The target was a protein designated Orphan protein.

Target sequence: MSYPKIIIYNEEIEIAHQQSDVDCFLYGISEHEQKNVRVLEESGTYHTLLGKACQPLSADELGVYVKHYLANEGQCCLSKIQQLSPQQAFDLLAIN

Starting antibody Fv, numbered sequentially along each chain: VH: DVQLQESGPSLVKPSQTLSLTCSVTGDSITSNARSWIRKFPGNRLEYMGFVDGEGGTYYNPSLKSRISITRDTSKNQYYLDLNSVTTEDTATYYCANTLDGYWGQGTLVTVSA VL: DIVLTQSPATLSVTPGNSVSLSCRASQSVSHFLHWYQQKSHESPRLLIKYAKVLNSGIPSRFSGSGSGTDFTLSINSVETEDFGMYFCQQSFSDISTFGGGTKLEIK

Predicted starting complex, target first:
């Protein structure tokens, strides 16, 4: 598995730089519901936690989820973001 | 290939309205914000404002009510109107998608009597 | 307004040497700081986005560092095509601001 990667569950998103970030994100998600977690790789490919290909987010969905994440991190003034490609999402989330 | 191209007059008289068009190919103007930026003589850049993907507008307070940015999504074009120009508005005007770093060629507009 | 102060105003360098250009923000812009190159009679060219991400198609001799208020653009082994103006831009606020620029010229 390579890092960074983006972990997605429902409308929640997180950038993971190491396995402990993934484990922290999964905390409180039941083993049954972990089947619904999606992983976005820097290549732009989506897979489940078990590595099976899964349905990508649309550019609109990815835009909304990243905006919500950044707003929760205290970033204001996100009015310029509507649609994001995977690469644009990684670029935006490439903070420490 | 994404391309942006400014068009409009190169000479405008004081007190008139400066009107420019940005024509966009290779991308929809509704995907992200579309900006107008100008460069004055002496290499000073000023961000004038943008229209977001939903049609909302955001303007530099320094331009107050003089600026209007509009769009026509069916033509994939967006527009700048700057009212009541003076010689201090002489600049090269750019349309841009600054999120992705795409800029037009720029068009020099001279305001002169 | 967030003021971006670039230094030096002019930087003279012999091709093959390395340089660093500074951009300081009047308040934190987090990582929302971008670097552009503009040559005479051309539009700005995005080099570095989000402080340190190399834009597609930009040579690897360009790099960016910093966060918050202090940012650096570095050019390893300057080439003759690198001469021109360099601007920083913040996108932390809806209405962006630009630095005053650094002119990179041949020594």
């Amino acid at each position: 598995m390579s890092y960074p990667k983006i972990i997605i569950y429902n409308e929640e998103i997180e950038i993971a730089h190491q396995q402990s970030d993934v484990d922290c994100f999964l905390y409180g998600i039941s083993e049954h519901e972990q089947k619904n977690v999606r992983v976005l790789e820097e290549s732009g490919t989506y897979h489940t936690l078990l590595g099976k290909a899964c349905q990508p987010l649309s550019a609109d969905e990815l835009g909304v989820y990243v905006k919500h994440y950044l707003a929760n991190e205290g970033q204001c003034c996100l009015s310029k973001i509507q649609q994001l490609s995977p690469q644009q999402a990684f670029d935006l989330l490439a903070i420490n | 290939d994404v391309q942006l191209q400014e068009s409009g007059p190169s000479l405008v008289k004081p007190s008139q309205t400066l009107s420019l068009t940005c024509s966009v190919t290779g991308d929809s103007i509704t995907s992200n914000a579309r900006s107008w930026i100008r460069k004055f003589p002496g290499n000073r850049l000023e961000y004038m404002g943008f229209v977001d993907g939903e049609g909302g507008t955001y303007y530099n307070p320094s331009l107050k009510s003089r600026i209007s940015i509009t769009r026509d999504t069916s033509k994939n074009q967006y527009y700048l109107d700057l009212n009541s120009v003076t010689t201090e508005d002489t600049a090269t005007y750019y349309c841009a998608n600054t999120l992705d770093g795409y800029w037009g060629q720029g068009t020099l507009v001279t305001v002169s009597a | 307004d967030i003021v971006l102060t670039q230094s030096p105003a002019t930087l003279s360098v012999t091709p093959g040497n390395s340089v660093s250009l500074s951009c300081r923000a009047s308040q934190s812009v987090s990582h929302f700081l971008h670097w552009y190159q503009q040559k005479s009679h051309e539009s700005p060219r995005l080099l570095i986005k989000y402080a340190k991400v190399l834009n597609s198609g930009i040579p690897s001799r360009f790099s960016g560092s910093g966060s918050g208020t202090d940012f650096t653009l570095s050019i390893n082994s300057v080439e003759t095509e690198d001469f021109g103006m360099y601007f920083c831009q913040q996108s932390f606020s809806d209405i962006s601001t630009f630095g005053g620029g650094t002119k990179l010229e041949i020594k």

All structures and binding changes described here came from computational prediction, and none was measured at the bench.

Trial 1 introduced VH Y58P and VL Y50H into the starting design, the first incumbent. VH Y58 had packed against and hydrogen-bonded to target S79, and VL Y50 had rested on target D91 and L92. Predicted engagement of the target waned sharply. No reliable pose emerged, perhaps because neither replacement had tyrosine's reach.

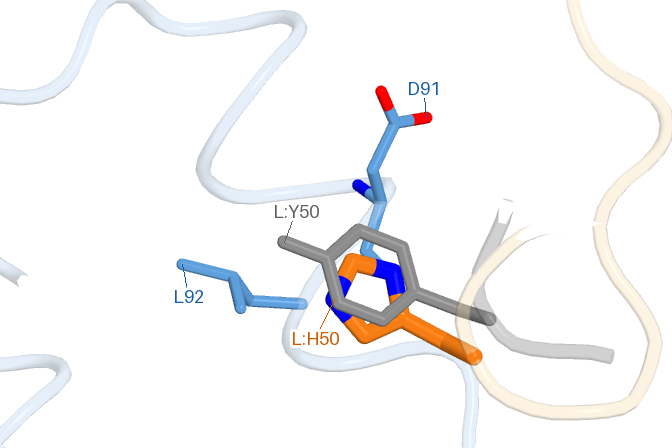
VL Y50H beside target D91 and L92, with the old side chain gray, the new one orange and target residues blue. These views use one predicted model apiece and draw its polar contacts as dashes; the description keeps to bonds found in a majority of the models.

Trial 2 combined VL F32I, K49A and Y50F. F32 had contacted target Q75, K49 had formed a salt bridge with target D91, and Y50 had touched target D91 and L92. Set against the incumbent, the variant was a much weaker predicted binder. Its placement was uncertain, but losing the positive charge opposite D91 was a plausible contributor.

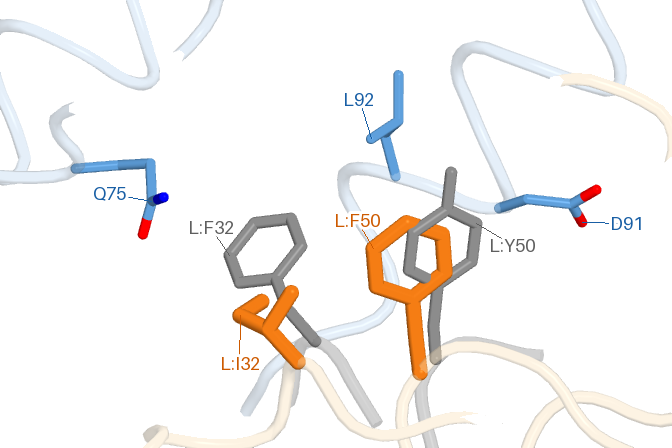
VL Y50F and F32I, overlaid on the incumbent's pose, with target Q75, D91 and L92.

Trial 3 paired VL V53F with VL F92L. V53 had grazed target D91 and A94, while F92 had packed against target Q75 and C76. The predicted consequence was greatly weakened binding. Without a dependable pose, neither substitution could be singled out.

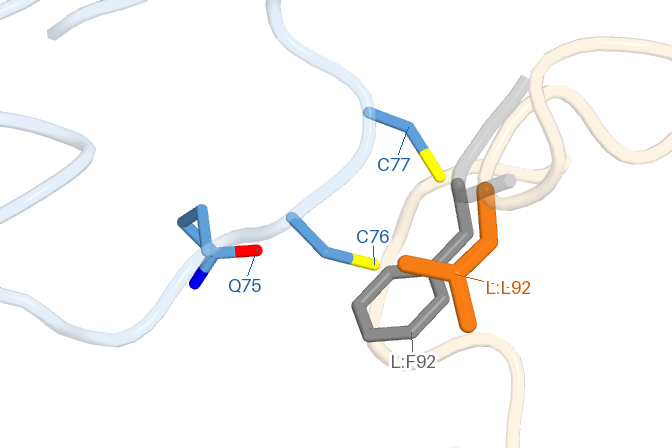
VL F92L with target Q75, C76 and C77.

Trial 4 tested VH A33S and VL S93E. A33 had packed against target K80 and shared a backbone hydrogen bond with it, and S93 had brushed target C77 and K80. Modelled engagement fell steeply. The complex could not be placed with confidence, so an extra acid near K80 was apparently no guarantee of a gain.

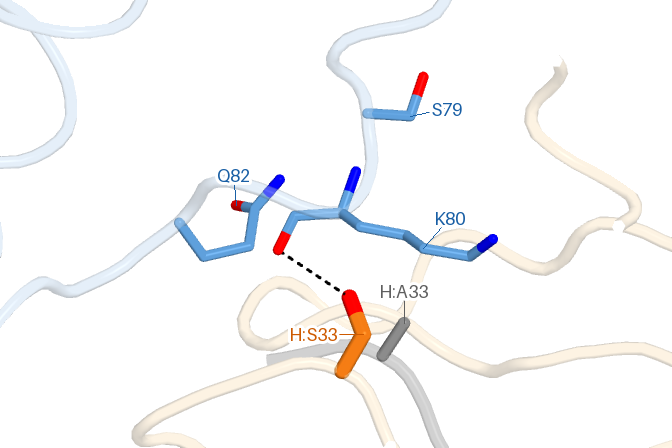
VH A33S with target S79, K80 and Q82.

Trial 5 made VH F50K and VL F92S. VH F50 had lain against target S79 and K80, and VL F92 against target Q75 and C76. The variant was expected to bind far more weakly than the incumbent. No credible pose resulted, and repulsion between the new lysine and K80 was one possible cause.

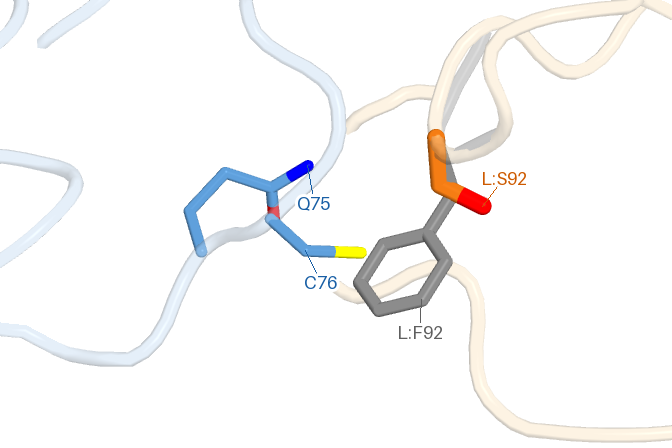
VL F92S, overlaid on the incumbent's pose, with target Q75 and C76.

Trial 6 combined VH T30H, VH N32D and VL F92T. T30 had skimmed target Q82, N32 had hydrogen-bonded to the backbone of target Q82 and Q83, and F92 had contacted target Q75 and C76. The computed consequence was a large loss of binding. The pose was unresolved, though aspartate's inability to donate hydrogen bonds as asparagine does may have mattered.

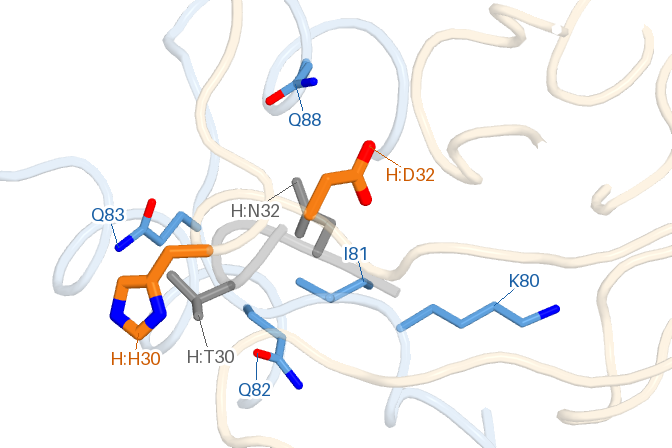
VH N32D and T30H with target K80, I81, Q82, Q83 and Q88.

Trial 7 introduced VH R34Y and VH T98D, at positions that had made no consistent contact with the target. Predicted engagement intensified greatly, and the variant became the incumbent. D98, in CDR-H3, packed against target K80 and formed a salt bridge with it, while Y34 made no lasting contact. The new charge pair was the likeliest explanation, although removing the arginine could have helped indirectly.

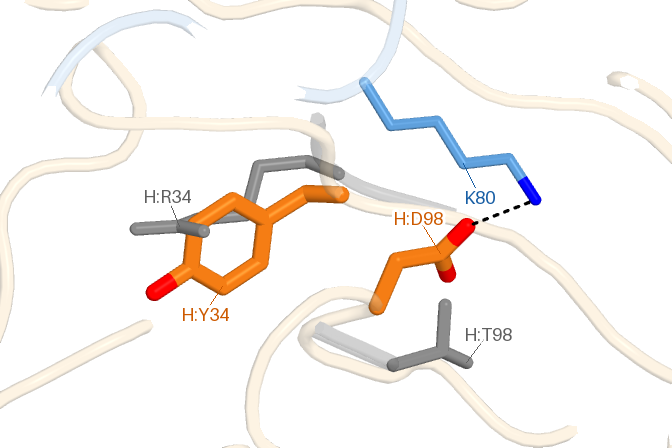
VH T98D and R34Y with target K80.

Trial 8 tested VH D98Y, VL H31Q and VL Y50E. D98 had paired with target K80, H31 had touched target I95, and VL Y50 had packed on target D91 and L92. Relative to the new incumbent, the variant was a far weaker predicted binder. It had no trustworthy pose. Removing the acid beside K80 and adding one beside D91 could both have been costly.

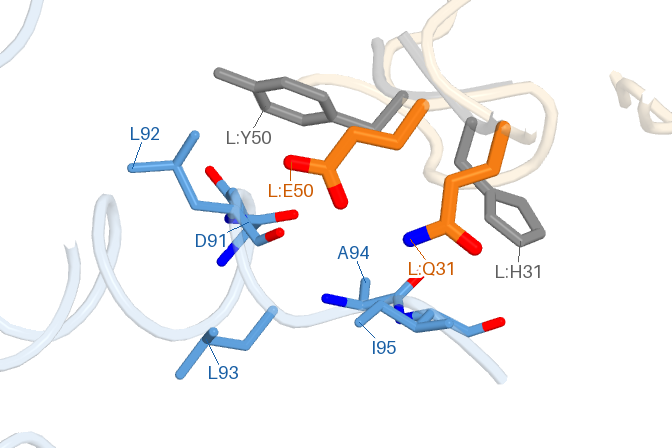
VL H31Q and Y50E, overlaid on the incumbent's pose, with target D91, L92, L93, A94 and I95.

Trial 9 combined VH E54D, VH D98S and VL V53Y. E54 had lightly touched target Q82, D98 had bridged to target K80, and V53 had grazed target D91 and A94. The modelled consequence was much weaker binding. D54 still brushed Q82 and Y53 packed on A94, but S98 touched K80 without a salt bridge. VH A33 also lost its backbone bond to K80, and VH S31 its packing on target Q83, suggesting a looser hold on this target loop.

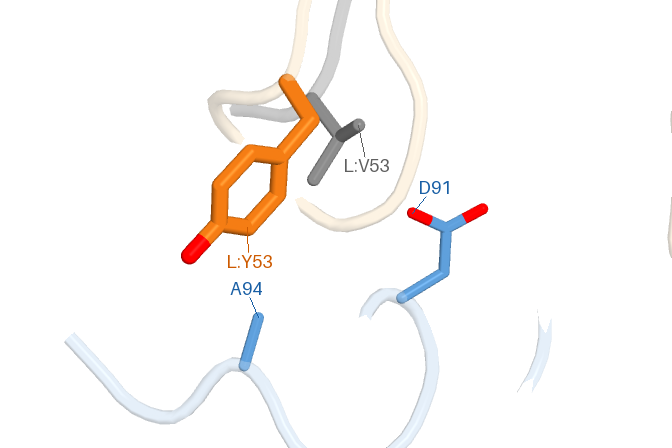
VL V53Y with target D91 and A94.

Trial 10 made VH S31F, A33G and Y58L. S31 and A33 had packed on and formed backbone bonds with target Q83 and K80, respectively, and Y58 had rested on target S79. Computed engagement dropped markedly. F31 kept serine's contacts and G33 kept its backbone bond, but G33 no longer packed on K80, and L58 lost steady contact with the target. The missing methyl group and ring probably left that loop less supported.

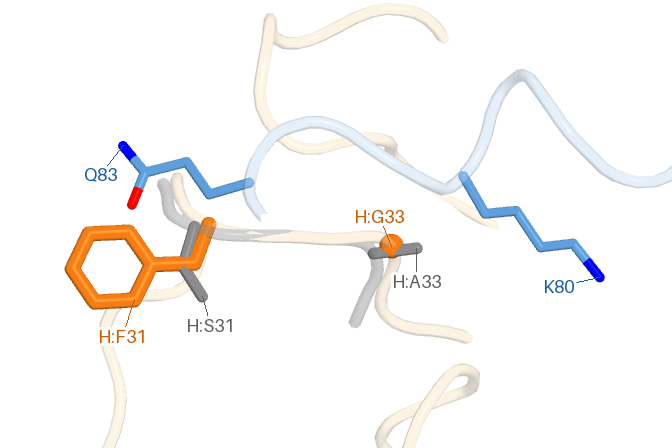
VH S31F and A33G with target K80 and Q83.

Trial 11 paired VH D98W with VL H31A, replacing the salt-bridge partner of target K80 and the histidine against target I95. The variant was predicted to bind much more weakly than the incumbent. No convincing pose was found. Tryptophan offered no counter-charge and may have been too bulky.

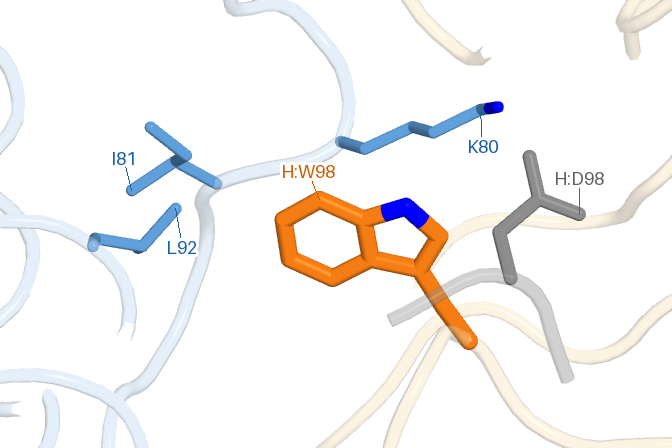
VH D98W with target K80, I81 and L92.

Trial 12 tested VH D52P, VH D100T and VL D94S. D52 had grazed target S79 and Q82, D100 had hydrogen-bonded to target Q88, and D94 had made a backbone hydrogen bond to target K80. The expected consequence was severely weakened binding. The pose was indeterminate, leaving a lost Q88 bond or a proline-distorted CDR-H2 as conjectures.

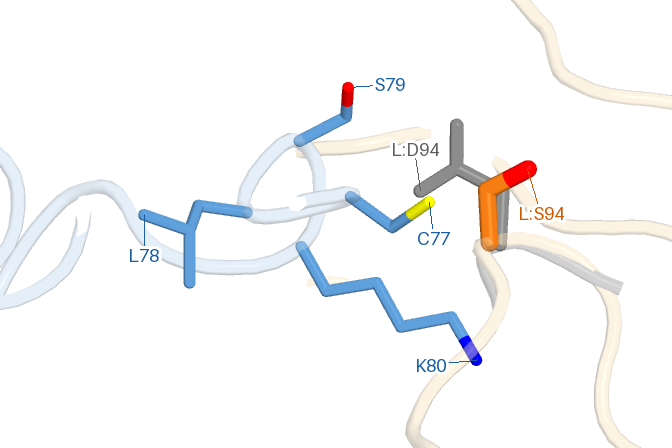
VL D94S, overlaid on the incumbent's pose, with target C77, L78, S79 and K80.

Trial 13 combined VH D52T, VH D98E and VL I95V. D52 had brushed target S79 and Q82, D98 had packed and paired with target K80, and VL I95 had lacked steady contact. Predicted engagement waned substantially. E98 kept the salt bridge but lost the packing, while contacts at the other two positions were unchanged. Charge alone seemed insufficient, and aspartate's shorter length may have fitted better.

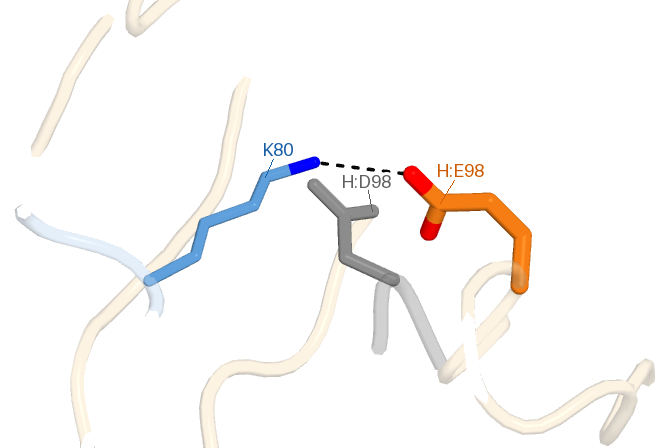
VH D98E with target K80.

Trial 14 made VH F50W and VL S30P. F50 had packed against target S79 and K80, and S30 had skimmed target Q75. Beside the incumbent, the variant was a much weaker modelled binder. W50 kept both partners, but P30 lost touch with Q75, VH Y58 stopped packing on S79, and VL D94 lost its bond to K80. The larger ring may have displaced its neighbors.

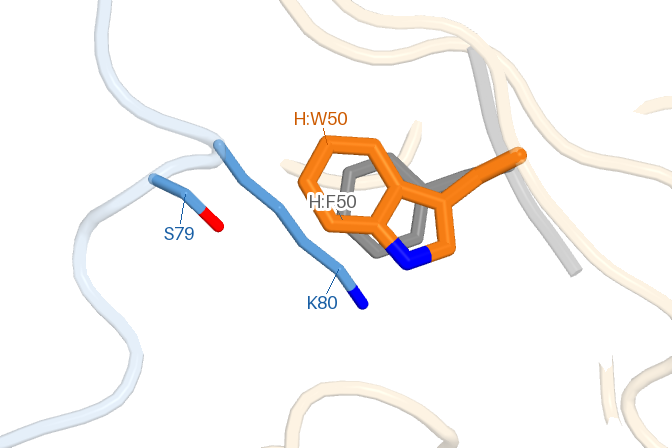
VH F50W with target S79 and K80.

Trial 15 paired VH S31A with VL H31L. The serine had packed on and backbone-bonded to target Q83, and the histidine had touched target I95. The predicted consequence was weakened binding. Both replacements kept those contacts, while VL Y50 gained packing on target I95 and VH F50 lost it on target S79. These small shifts did not clearly explain the decline.

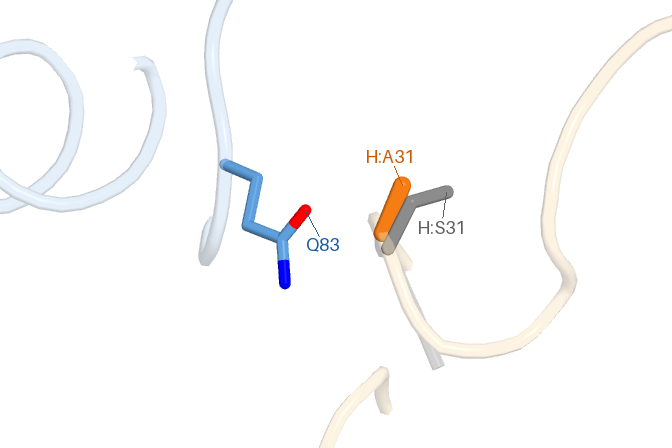
VH S31A with target Q83.

Trial 16 introduced VH F50Y, VH L99I and VL S30N. F50 had lain against target S79 and K80, L99 had packed on target Q88, and S30 had grazed target Q75. Computed engagement intensified, and all three substitutions passed into the incumbent. VH Y50 kept the ring's contacts, I99 lightly touched target L84 and Q88, and N30 still only brushed Q75. VL F92 gained packing and a backbone hydrogen bond with Q75, which may have contributed, but no substitution could be credited alone.

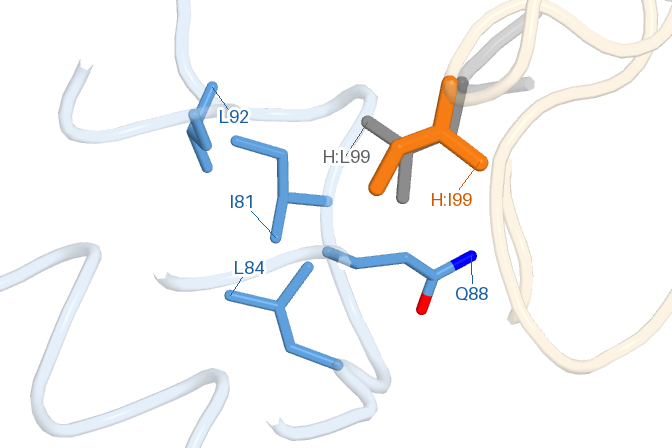
VH L99I with target I81, L84, Q88 and L92.

Trial 17 combined the reversion VH Y50F with VL F92G. VH Y50 had packed on target S79 and K80, and F92 had packed on target Q75 and C76 and backbone-bonded to Q75. Set against the incumbent, the variant was a stronger predicted binder and replaced it. F50 kept the same partners, while G92 only grazed target Q75, C76 and C77. VL N30 now hydrogen-bonded to Q75, and VL F32 packed on target L78 and L92 as well as Q75. Glycine may have let the VL loops settle closer, though its effect was not isolated.

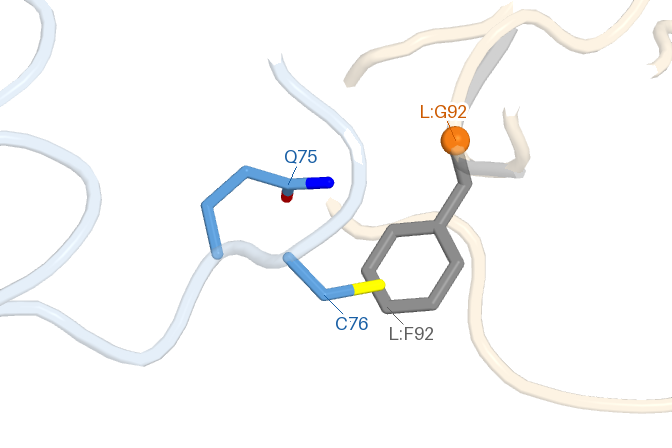
VL F92G with target Q75 and C76.

The trial 17 variant was the best overall, with far stronger predicted binding than the start and a confidently modelled interface. It carried VH R34Y, T98D and L99I, and VL S30N and F92G.

Final sequence: VH: DVQLQESGPSLVKPSQTLSLTCSVTGDSITSNAYSWIRKFPGNRLEYMGFVDGEGGTYYNPSLKSRISITRDTSKNQYYLDLNSVTTEDTATYYCANDIDGYWGQGTLVTVSA VL: DIVLTQSPATLSVTPGNSVSLSCRASQSVNHFLHWYQQKSHESPRLLIKYAKVLNSGIPSRFSGSGSGTDFTLSINSVETEDFGMYFCQQSGSDISTFGGGTKLEIK

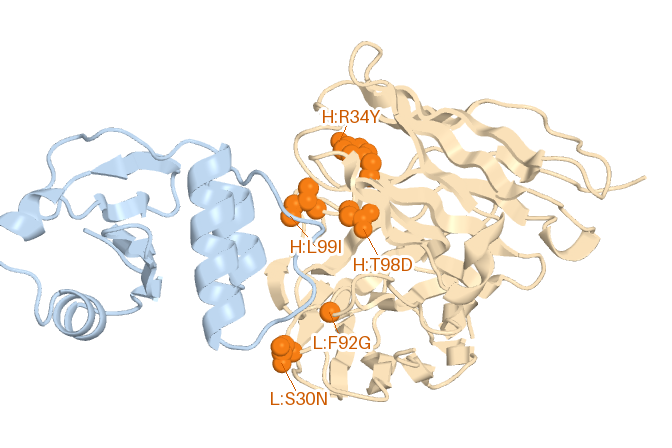
The final complex, with the target pale blue, the binder pale orange and side chains that differ from the start as orange spheres.

The predictions favored a binder centered on target K80, with aspartate at VH 98 as its counter-charge, alanine at VH 33 and phenylalanine at VH 50 packed against it, and hydrogen bonds from VL D94 and S96. Along the same target loop, VH Y58 held S79, VH S31, N32 and G53 hydrogen-bonded to the Q82–Q83 stretch, and VH I99 packed on L84. On the target helix, the favored partners were VH D100 for Q88, a positive VL K49 for D91, and aromatic VL Y50 and F32 for L92, whose backbone bonded to VL H31. Near target Q75, the best design paired an amide at VL 30 with glycine at VL 92.

The predictions disfavored variants that replaced VH D98, even with glutamate, put lysine or tryptophan at VH 50, or altered VH A33, VH Y58 or VL Y50. Leucine, serine and threonine at VL 92 also appeared only in weaker predicted binders. Every trial changed several residues, so these preferences for single positions remained inferences.